Variants of an antibody Fv against a DUF5615 domain-containing protein

The starting design is an antibody Fv that lays its CDR-H3 loop along a strand of its target, a DUF5615 domain-containing protein, while neighbouring CDRs meet the surrounding loops and helices. All structures and binding effects described here are computed, not measured. Numbering is sequential along each chain.

Target: MSVQLLLDENLSERLLPLLSGGFPGSRHVRLLGLGGADDLAIWDRALLDGDLLVTKDEDFLRISMSRGFPPKVICLAIGNAGNAATAGLLLDHIDAIEAFSSHPEAGFLVLSPGP

Starting design: VH: EVQLVESGGGLVQPGGSLRLSCAASGFGFEYEFMNWVRQAPGKGLEWVGEIKSKSEGGTTHYAESVKGRFTISRDDSKNSLYLQMNSLKTEDTAVYYCARRNNIINPEPGYLTFLDPWGQGTTVTVSS VL: DIVMTQTPLSLSVTPGQPASISCKSSQSVRDEFGPVYPNWVLQKPGQSPQRLIYEIRNFLSGVPDRFSGSGSGTDFTLKISRVEAEDVGVYYCMQKSDSITFGQGTKLEIK

Computed backbone of the complex, before any changes:
Amino acid sequence: MSVQLLLDENLSERLLPLLSGGFPGSRHVRLLGLGGADDLAIWDRALLDGDLLVTKDEDFLRISMSRGFPPKVICLAIGNAGNAATAGLLLDHIDAIEAFSSHPEAGFLVLSPGP
Amino acid sequence: EVQLVESGGGLVQPGGSLRLSCAASGFGFEYEFMNWVRQAPGKGLEWVGEIKSKSEGGTTHYAESVKGRFTISRDDSKNSLYLQMNSLKTEDTAVYYCARRNNIINPEPGYLTFLDPWGQGTTVTVSS
Amino acid sequence: DIVMTQTPLSLSVTPGQPASISCKSSQSVRDEFGPVYPNWVLQKPGQSPQRLIYEIRNFLSGVPDRFSGSGSGTDFTLKISRVEAEDVGVYYCMQKSDSITFGQGTKLEIK
Repeated sequence: MSVQLLLDENLSERLLPLLSGGFPGSRHVRLLGLGGADDLAIWDRALLDGDLLVTKDEDFLRISMSRGFPPKVICLAIGNAGNAATAGLLLDHIDAIEAFSSHPEAGFLVLSPGP
Repeated sequence: EVQLVESGGGLVQPGGSLRLSCAASGFGFEYEFMNWVRQAPGKGLEWVGEIKSKSEGGTTHYAESVKGRFTISRDDSKNSLYLQMNSLKTEDTAVYYCARRNNIINPEPGYLTFLDPWGQGTTVTVSS
Repeated sequence: DIVMTQTPLSLSVTPGQPASISCKSSQSVRDEFGPVYPNWVLQKPGQSPQRLIYEIRNFLSGVPDRFSGSGSGTDFTLKISRVEAEDVGVYYCMQKSDSITFGQGTKLEIK
């Protein structure tokens, strides 16, 4: 079964069509009526739905380090990258994301562009 | 706020027993791997052991220096970690810290493991 | 168990100057995500140990940008680009395998 992502508000909804081949069923917080919601509300929704939360926001790192998992968090270390580069980063790491999803000890994954 | 508070330290004679507690708050204790680390006076840090989360079987692993004498346990309903120390020796004299293990995966340098947070420590003195 | 060897064991640095601490492991550790890197712990005078981590875009609060880590295989280094008075303490490298192993510690002082 493919991994499903929940995209935080700091990521574009336009990523969803770019991700559909690799991460079908992924959603964006705005499409769940959580646009403008605080980080803990988004955290609680990802927990409820069993999604991997994808963000560029360092506040989710702090929440993850404080509360633990679930939910698990993927943080994109990409700066001001466009949608194609952002989607590419996720798609290039599908195997790593799937292994992370089931990893018993880690709840936080950092992804960055290669050298 | 995330806190770890150790208690139960004290003076004990060689061959005696003592039970340390670590009270946790501010995080989902049942999901976390918990550790004991000690520091003898004037010495460096020495890992004592770890207990895994209940979902990972709650299994324990110990440093060779304490294996067979020390037992780590947890009570997730009380958010508490315990260290039962038996057959104590003078070399067990130390400040005992509890600490939570955190892990971050970053494929481009690899797998990172931390102990965070740490408690304030509780002192155990084993002396005649 | 893995043995972690730190050098130097004591380091005295003029404020504003760089500092470098080496950590060597007796063997490398790998996970399904690649190498398992040692991390660093700082114990300031009279305080409990606290985590000190390689820069991951400073996601881990309380770690100034002047701290960085590097290395591969069994050789690892913690660097402080400009030492400040608040950096005084004992630095330990830490490696996770089946167990957790600390180096002997490096005492950093201001001269």

VH Ile105 pairs its backbone with target Phe108 and Val110, and VH Ile104 rests against target Phe108. Nearby, VH Arg101 forms a salt bridge with Glu105 in a target loop, and VH Phe114 touches Met65 on a target helix.

Trial 1 makes VH p.Phe27Trp: predicted binding holds about steady versus the parent sequence, meaning the best design so far, which stays unchanged. Either ring lies against target Arg67, so the larger one appears to add little.

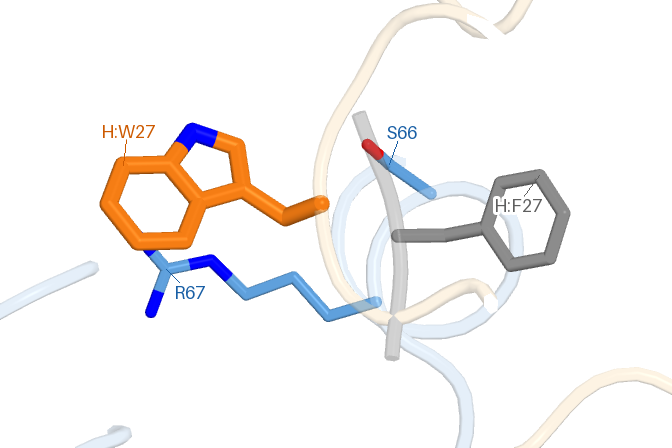
VH p.Phe27Trp beside target Ser66 and Arg67, with the old side chain gray, the new one orange and target residues blue. In every panel, a dashed line is a polar contact in that particular model; the text counts only contacts that most of the models share.

In trial 2, following VH p.Asn103Val, predicted affinity decreases, and the mutation is dropped. Valine still touches target Glu105 and Ala106 but cannot reproduce asparagine's hydrogen bond to the Glu105 backbone. VH Pro107 and VL Phe33 also lose contacts, which may contribute.

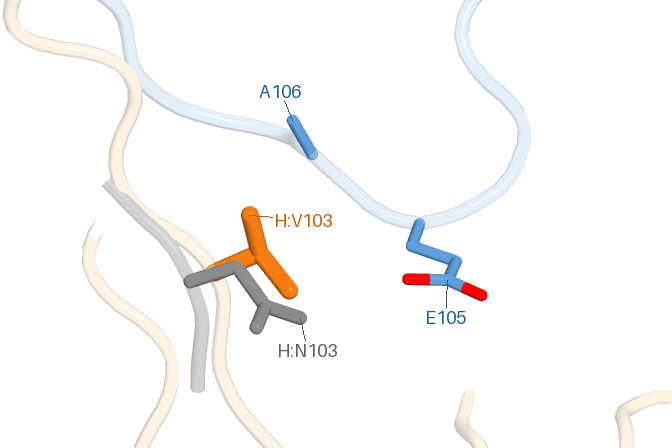
VH p.Asn103Val beside target Glu105 and Ala106.

The VH p.Phe33Ile variant of trial 3 is a stronger predicted binder and becomes the parent sequence. Both CDR-H1 side chains touch target Glu105, which now gains a salt bridge with VH Lys52. That bridge also appears in trial 1 without benefit, so the contacts do not fully explain the gain.

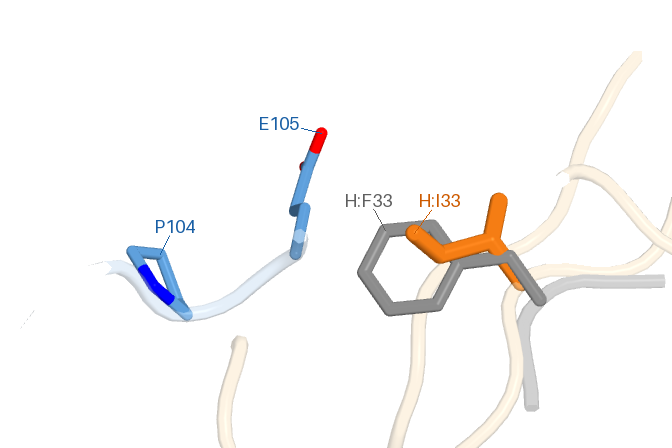
VH p.Phe33Ile beside target Pro104 and Glu105.

In trial 4, the interface after VH p.Asn103Val is predicted to be more stable, and the mutation is kept. Valine again gives up the hydrogen bond while touching target Glu105 and Ala106. This time, hydrogen bonds return between VH Gly28 and target Arg67 and between VH Tyr111 and target Glu105. The contrast with trial 2 suggests that valine's value depends on the residue at VH position 33.

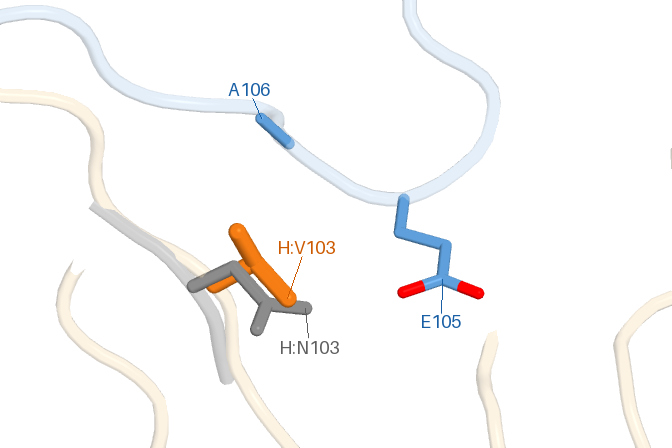
VH p.Asn103Val with target Glu105 and Ala106.

In trial 5, VH p.Asn106Thr is expected to leave the binder sticking much as before, and is not retained. Asparagine rests against target Val110, whereas threonine only grazes it, suggesting that this side-chain contact matters little.

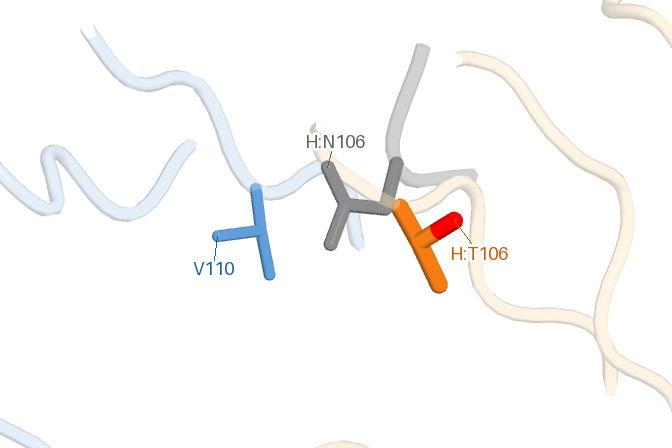
VH p.Asn106Thr beside target Val110.

In trial 6, VH p.Glu56Tyr with VH p.Arg100Lys makes predicted binding weaker, and both are dropped. In CDR-H2, tyrosine removes a negative charge near target Glu105, keeps contact with target Pro104 and reaches target Phe69. Lysine preserves arginine's hydrogen bond to the target Met65 backbone. These seemingly harmless changes do not explain the loss, and neither is tested alone.

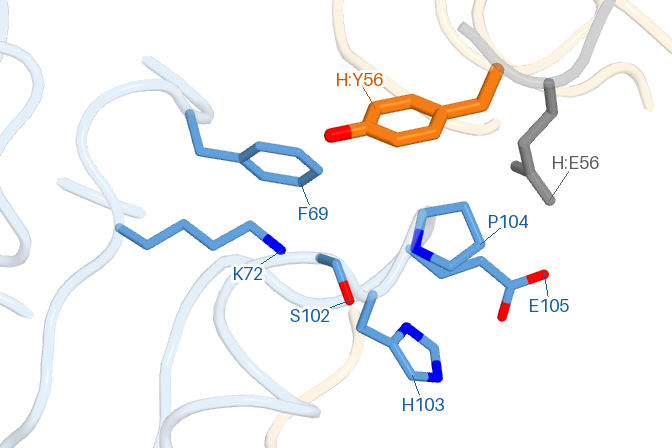
VH p.Glu56Tyr near target Phe69, Pro104 and Glu105.

Trial 7 combines VH p.Asn102Met and VH p.Pro107Leu: computed binding improves, and both enter the parent sequence. Methionine lies against target Met65, as asparagine does, but offers a nonpolar partner. Leucine keeps proline's contacts with target Leu109 and Leu111 and extends to His93 and Ala96 on a target helix. Better hydrophobic packing at either site could account for the gain.

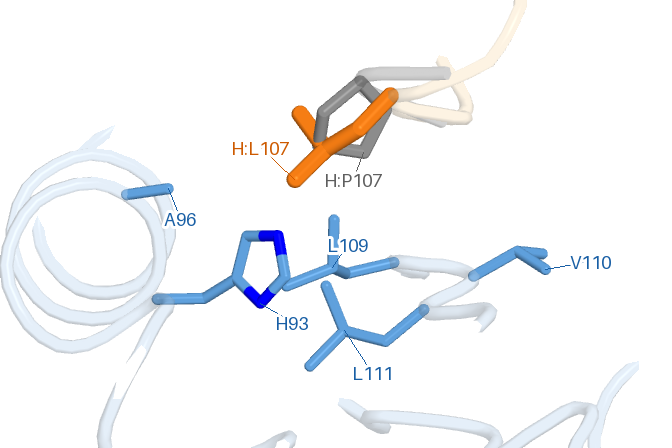
VH p.Pro107Leu among target His93, Ala96, Leu109, Val110 and Leu111.

In trial 8, following VH p.Val103Trp and VH p.Phe114Asn, predicted affinity decreases sharply, and the pair is discarded. Tryptophan touches the same target residues as valine, Glu105 and Ala106, while asparagine loses phenylalanine's contact with target Met65. Uncovering that methionine, crowding the loop, or both may be responsible.

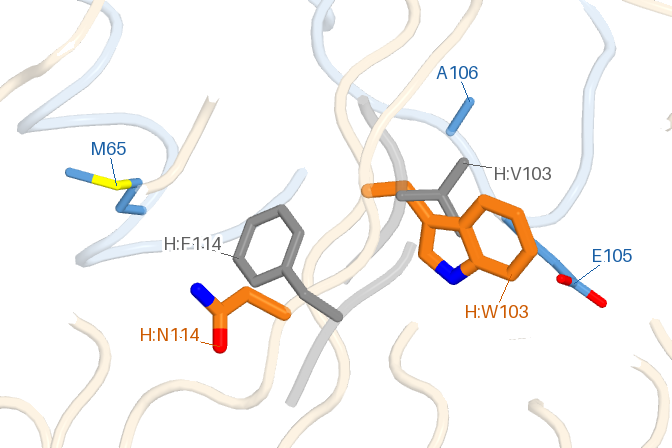
VH p.Val103Trp and VH p.Phe114Asn with target Met65, Glu105 and Ala106.

The VL p.Leu60Val variant of trial 9 is little different from the parent sequence in predicted binding and is set aside. Leucine in CDR-L2 touches target Leu61 and Met65. The shorter valine makes no lasting contact, apparently at little cost.

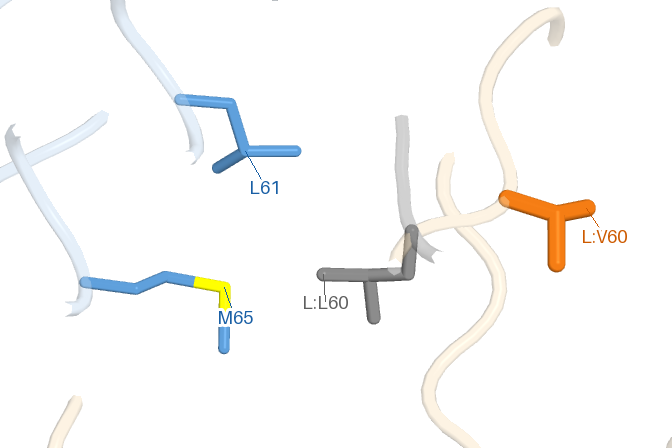
VL p.Leu60Val beside target Leu61 and Met65.

In trial 10, the interface after VH p.Arg101Asn and VH p.Ile104Ala is modelled as less stable, so the parent sequence stands. Asparagine forfeits the salt bridge to target Glu105, and alanine still meets target Phe108 but offers less nonpolar surface. Either change could explain the decline.

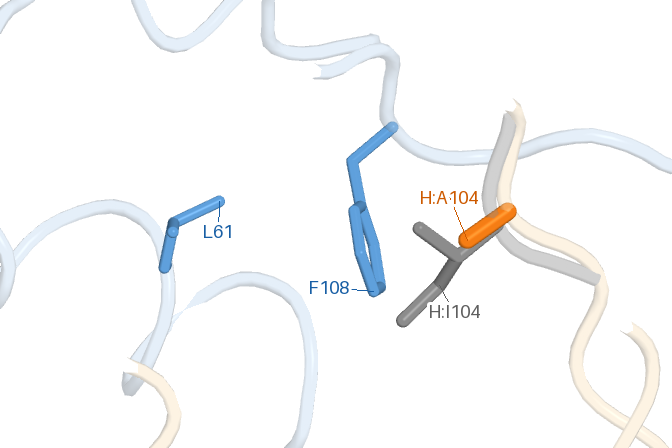
VH p.Ile104Ala beside target Leu61 and Phe108.

In trial 11, VH p.Ile104Pro with VL p.Glu32Ser is predicted to make the binder stick far less tightly, and neither is kept. Proline still touches target Phe108, but its constrained backbone may distort the strand-pairing segment, where VH Asn106 loses contact with target Val110. Serine gives up only glancing contacts with target Ala99 and His103, although its share of the effect is unknown.

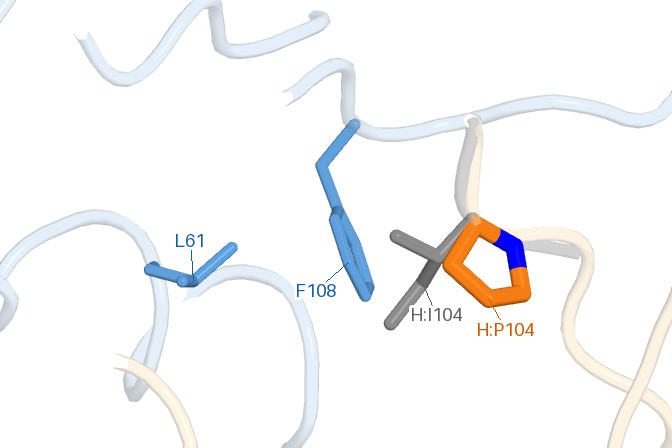
VH p.Ile104Pro beside target Leu61 and Phe108.

In trial 12, VH p.Pro109Lys with VL p.Leu60Val makes predicted binding stronger, giving a new parent sequence. Neither proline nor lysine holds a contact with the target. Valine keeps target Leu61 and exchanges target Met65 for Phe108 and Val110. VH Leu107 gains a backbone hydrogen bond with target Val110, and VH Glu108 bonds to target Ser112. Since valine alone is neutral in trial 9, replacing proline may let CDR-H3 pair further along the strand, perhaps with help from valine.

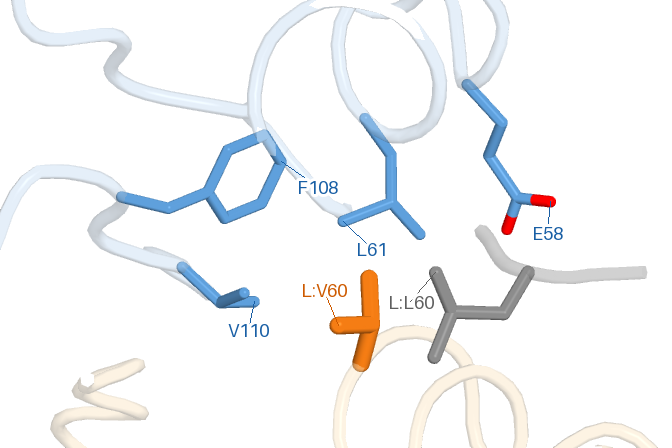
VL p.Leu60Val near target Glu58, Leu61, Phe108 and Val110, with the old binder laid onto the new pose.

Trial 13 makes VH p.Ile105Trp: predicted binding deteriorates, and isoleucine stays. Tryptophan keeps the backbone pairing and the contact with target Leu109, and trades target Ala106 for Ala96, Ala99 and Phe100. However, VH Ile104, VH Leu107 and VL Phe33 lose contacts, suggesting that the bulky ring displaces its neighbours.

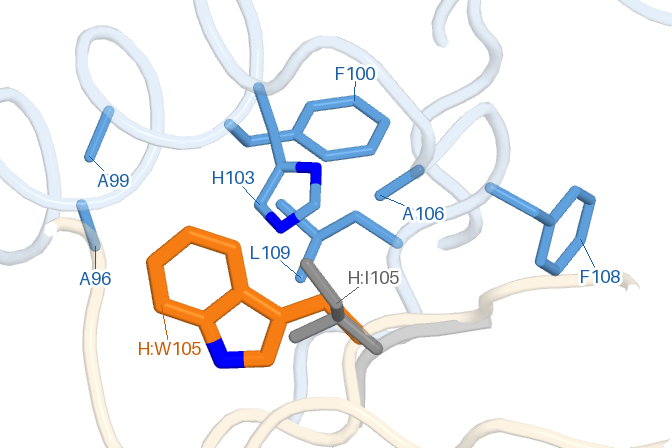
VH p.Ile105Trp among target Ala96, Ala99, Phe100, Ala106 and Leu109.

In trial 14, following VH p.Val103Arg and VH p.Glu108Lys, predicted affinity is roughly maintained, and the parent sequence is unchanged. Arginine touches target Glu105 and Ala106 as valine does, without forming a salt bridge. Lysine lies against target Ser112 and Gly114 and replaces the hydrogen bond to Ser112 with one to the target Pro113 backbone, possibly an even exchange.

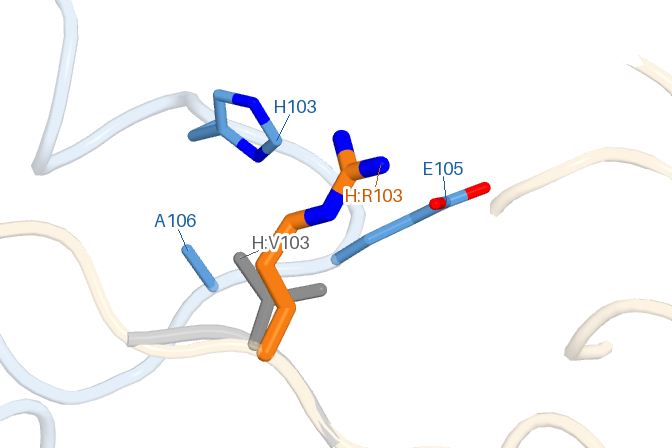
VH p.Val103Arg beside target His103, Glu105 and Ala106.

The best design overall is that of trial 12, predicted to bind far better than the start, with a confidently modelled interface. It carries p.Phe33Ile, p.Asn102Met, p.Asn103Val, p.Pro107Leu and p.Pro109Lys in VH, and p.Leu60Val in VL.

Final design: VH: EVQLVESGGGLVQPGGSLRLSCAASGFGFEYEIMNWVRQAPGKGLEWVGEIKSKSEGGTTHYAESVKGRFTISRDDSKNSLYLQMNSLKTEDTAVYYCARRMVIINLEKGYLTFLDPWGQGTTVTVSS VL: DIVMTQTPLSLSVTPGQPASISCKSSQSVRDEFGPVYPNWVLQKPGQSPQRLIYEIRNFVSGVPDRFSGSGSGTDFTLKISRVEAEDVGVYYCMQKSDSITFGQGTKLEIK

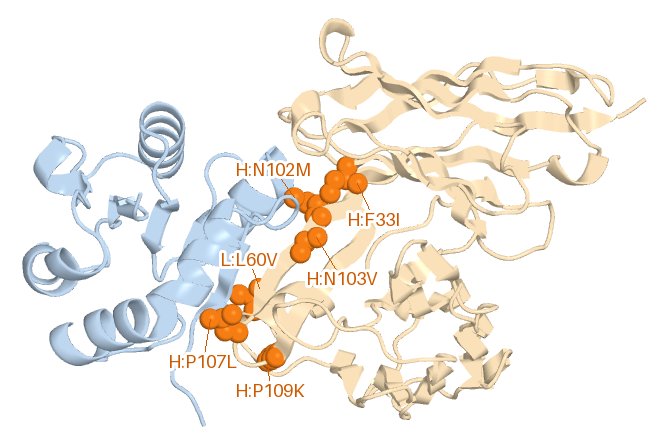
The final complex, with the target pale blue, the binder pale orange and side chains that differ from the start as orange spheres.

Against this target, the predictions favor a CDR-H3 that pairs its backbone with target Phe108 and Val110 and covers the adjacent surface with medium-sized nonpolar side chains: VH Ile104, Ile105 and Leu107. They also favor designs with hydrophobic VH Met102 and Phe114 against target Met65, and positive VH Arg101 and aliphatic VH Ile33 beside target Glu105. Several of these preferences rest on paired mutations, and the small nonpolar VH Val103 and VL Val60 are favored only in context, with VH Ile33 and VH Lys109 respectively.

The predictions disfavor tryptophan at VH position 105, and combinations that put alanine or proline at VH position 104, remove the VH Arg101 charge or the VH Phe114 ring, or pair VH Tyr56 with VH Lys100.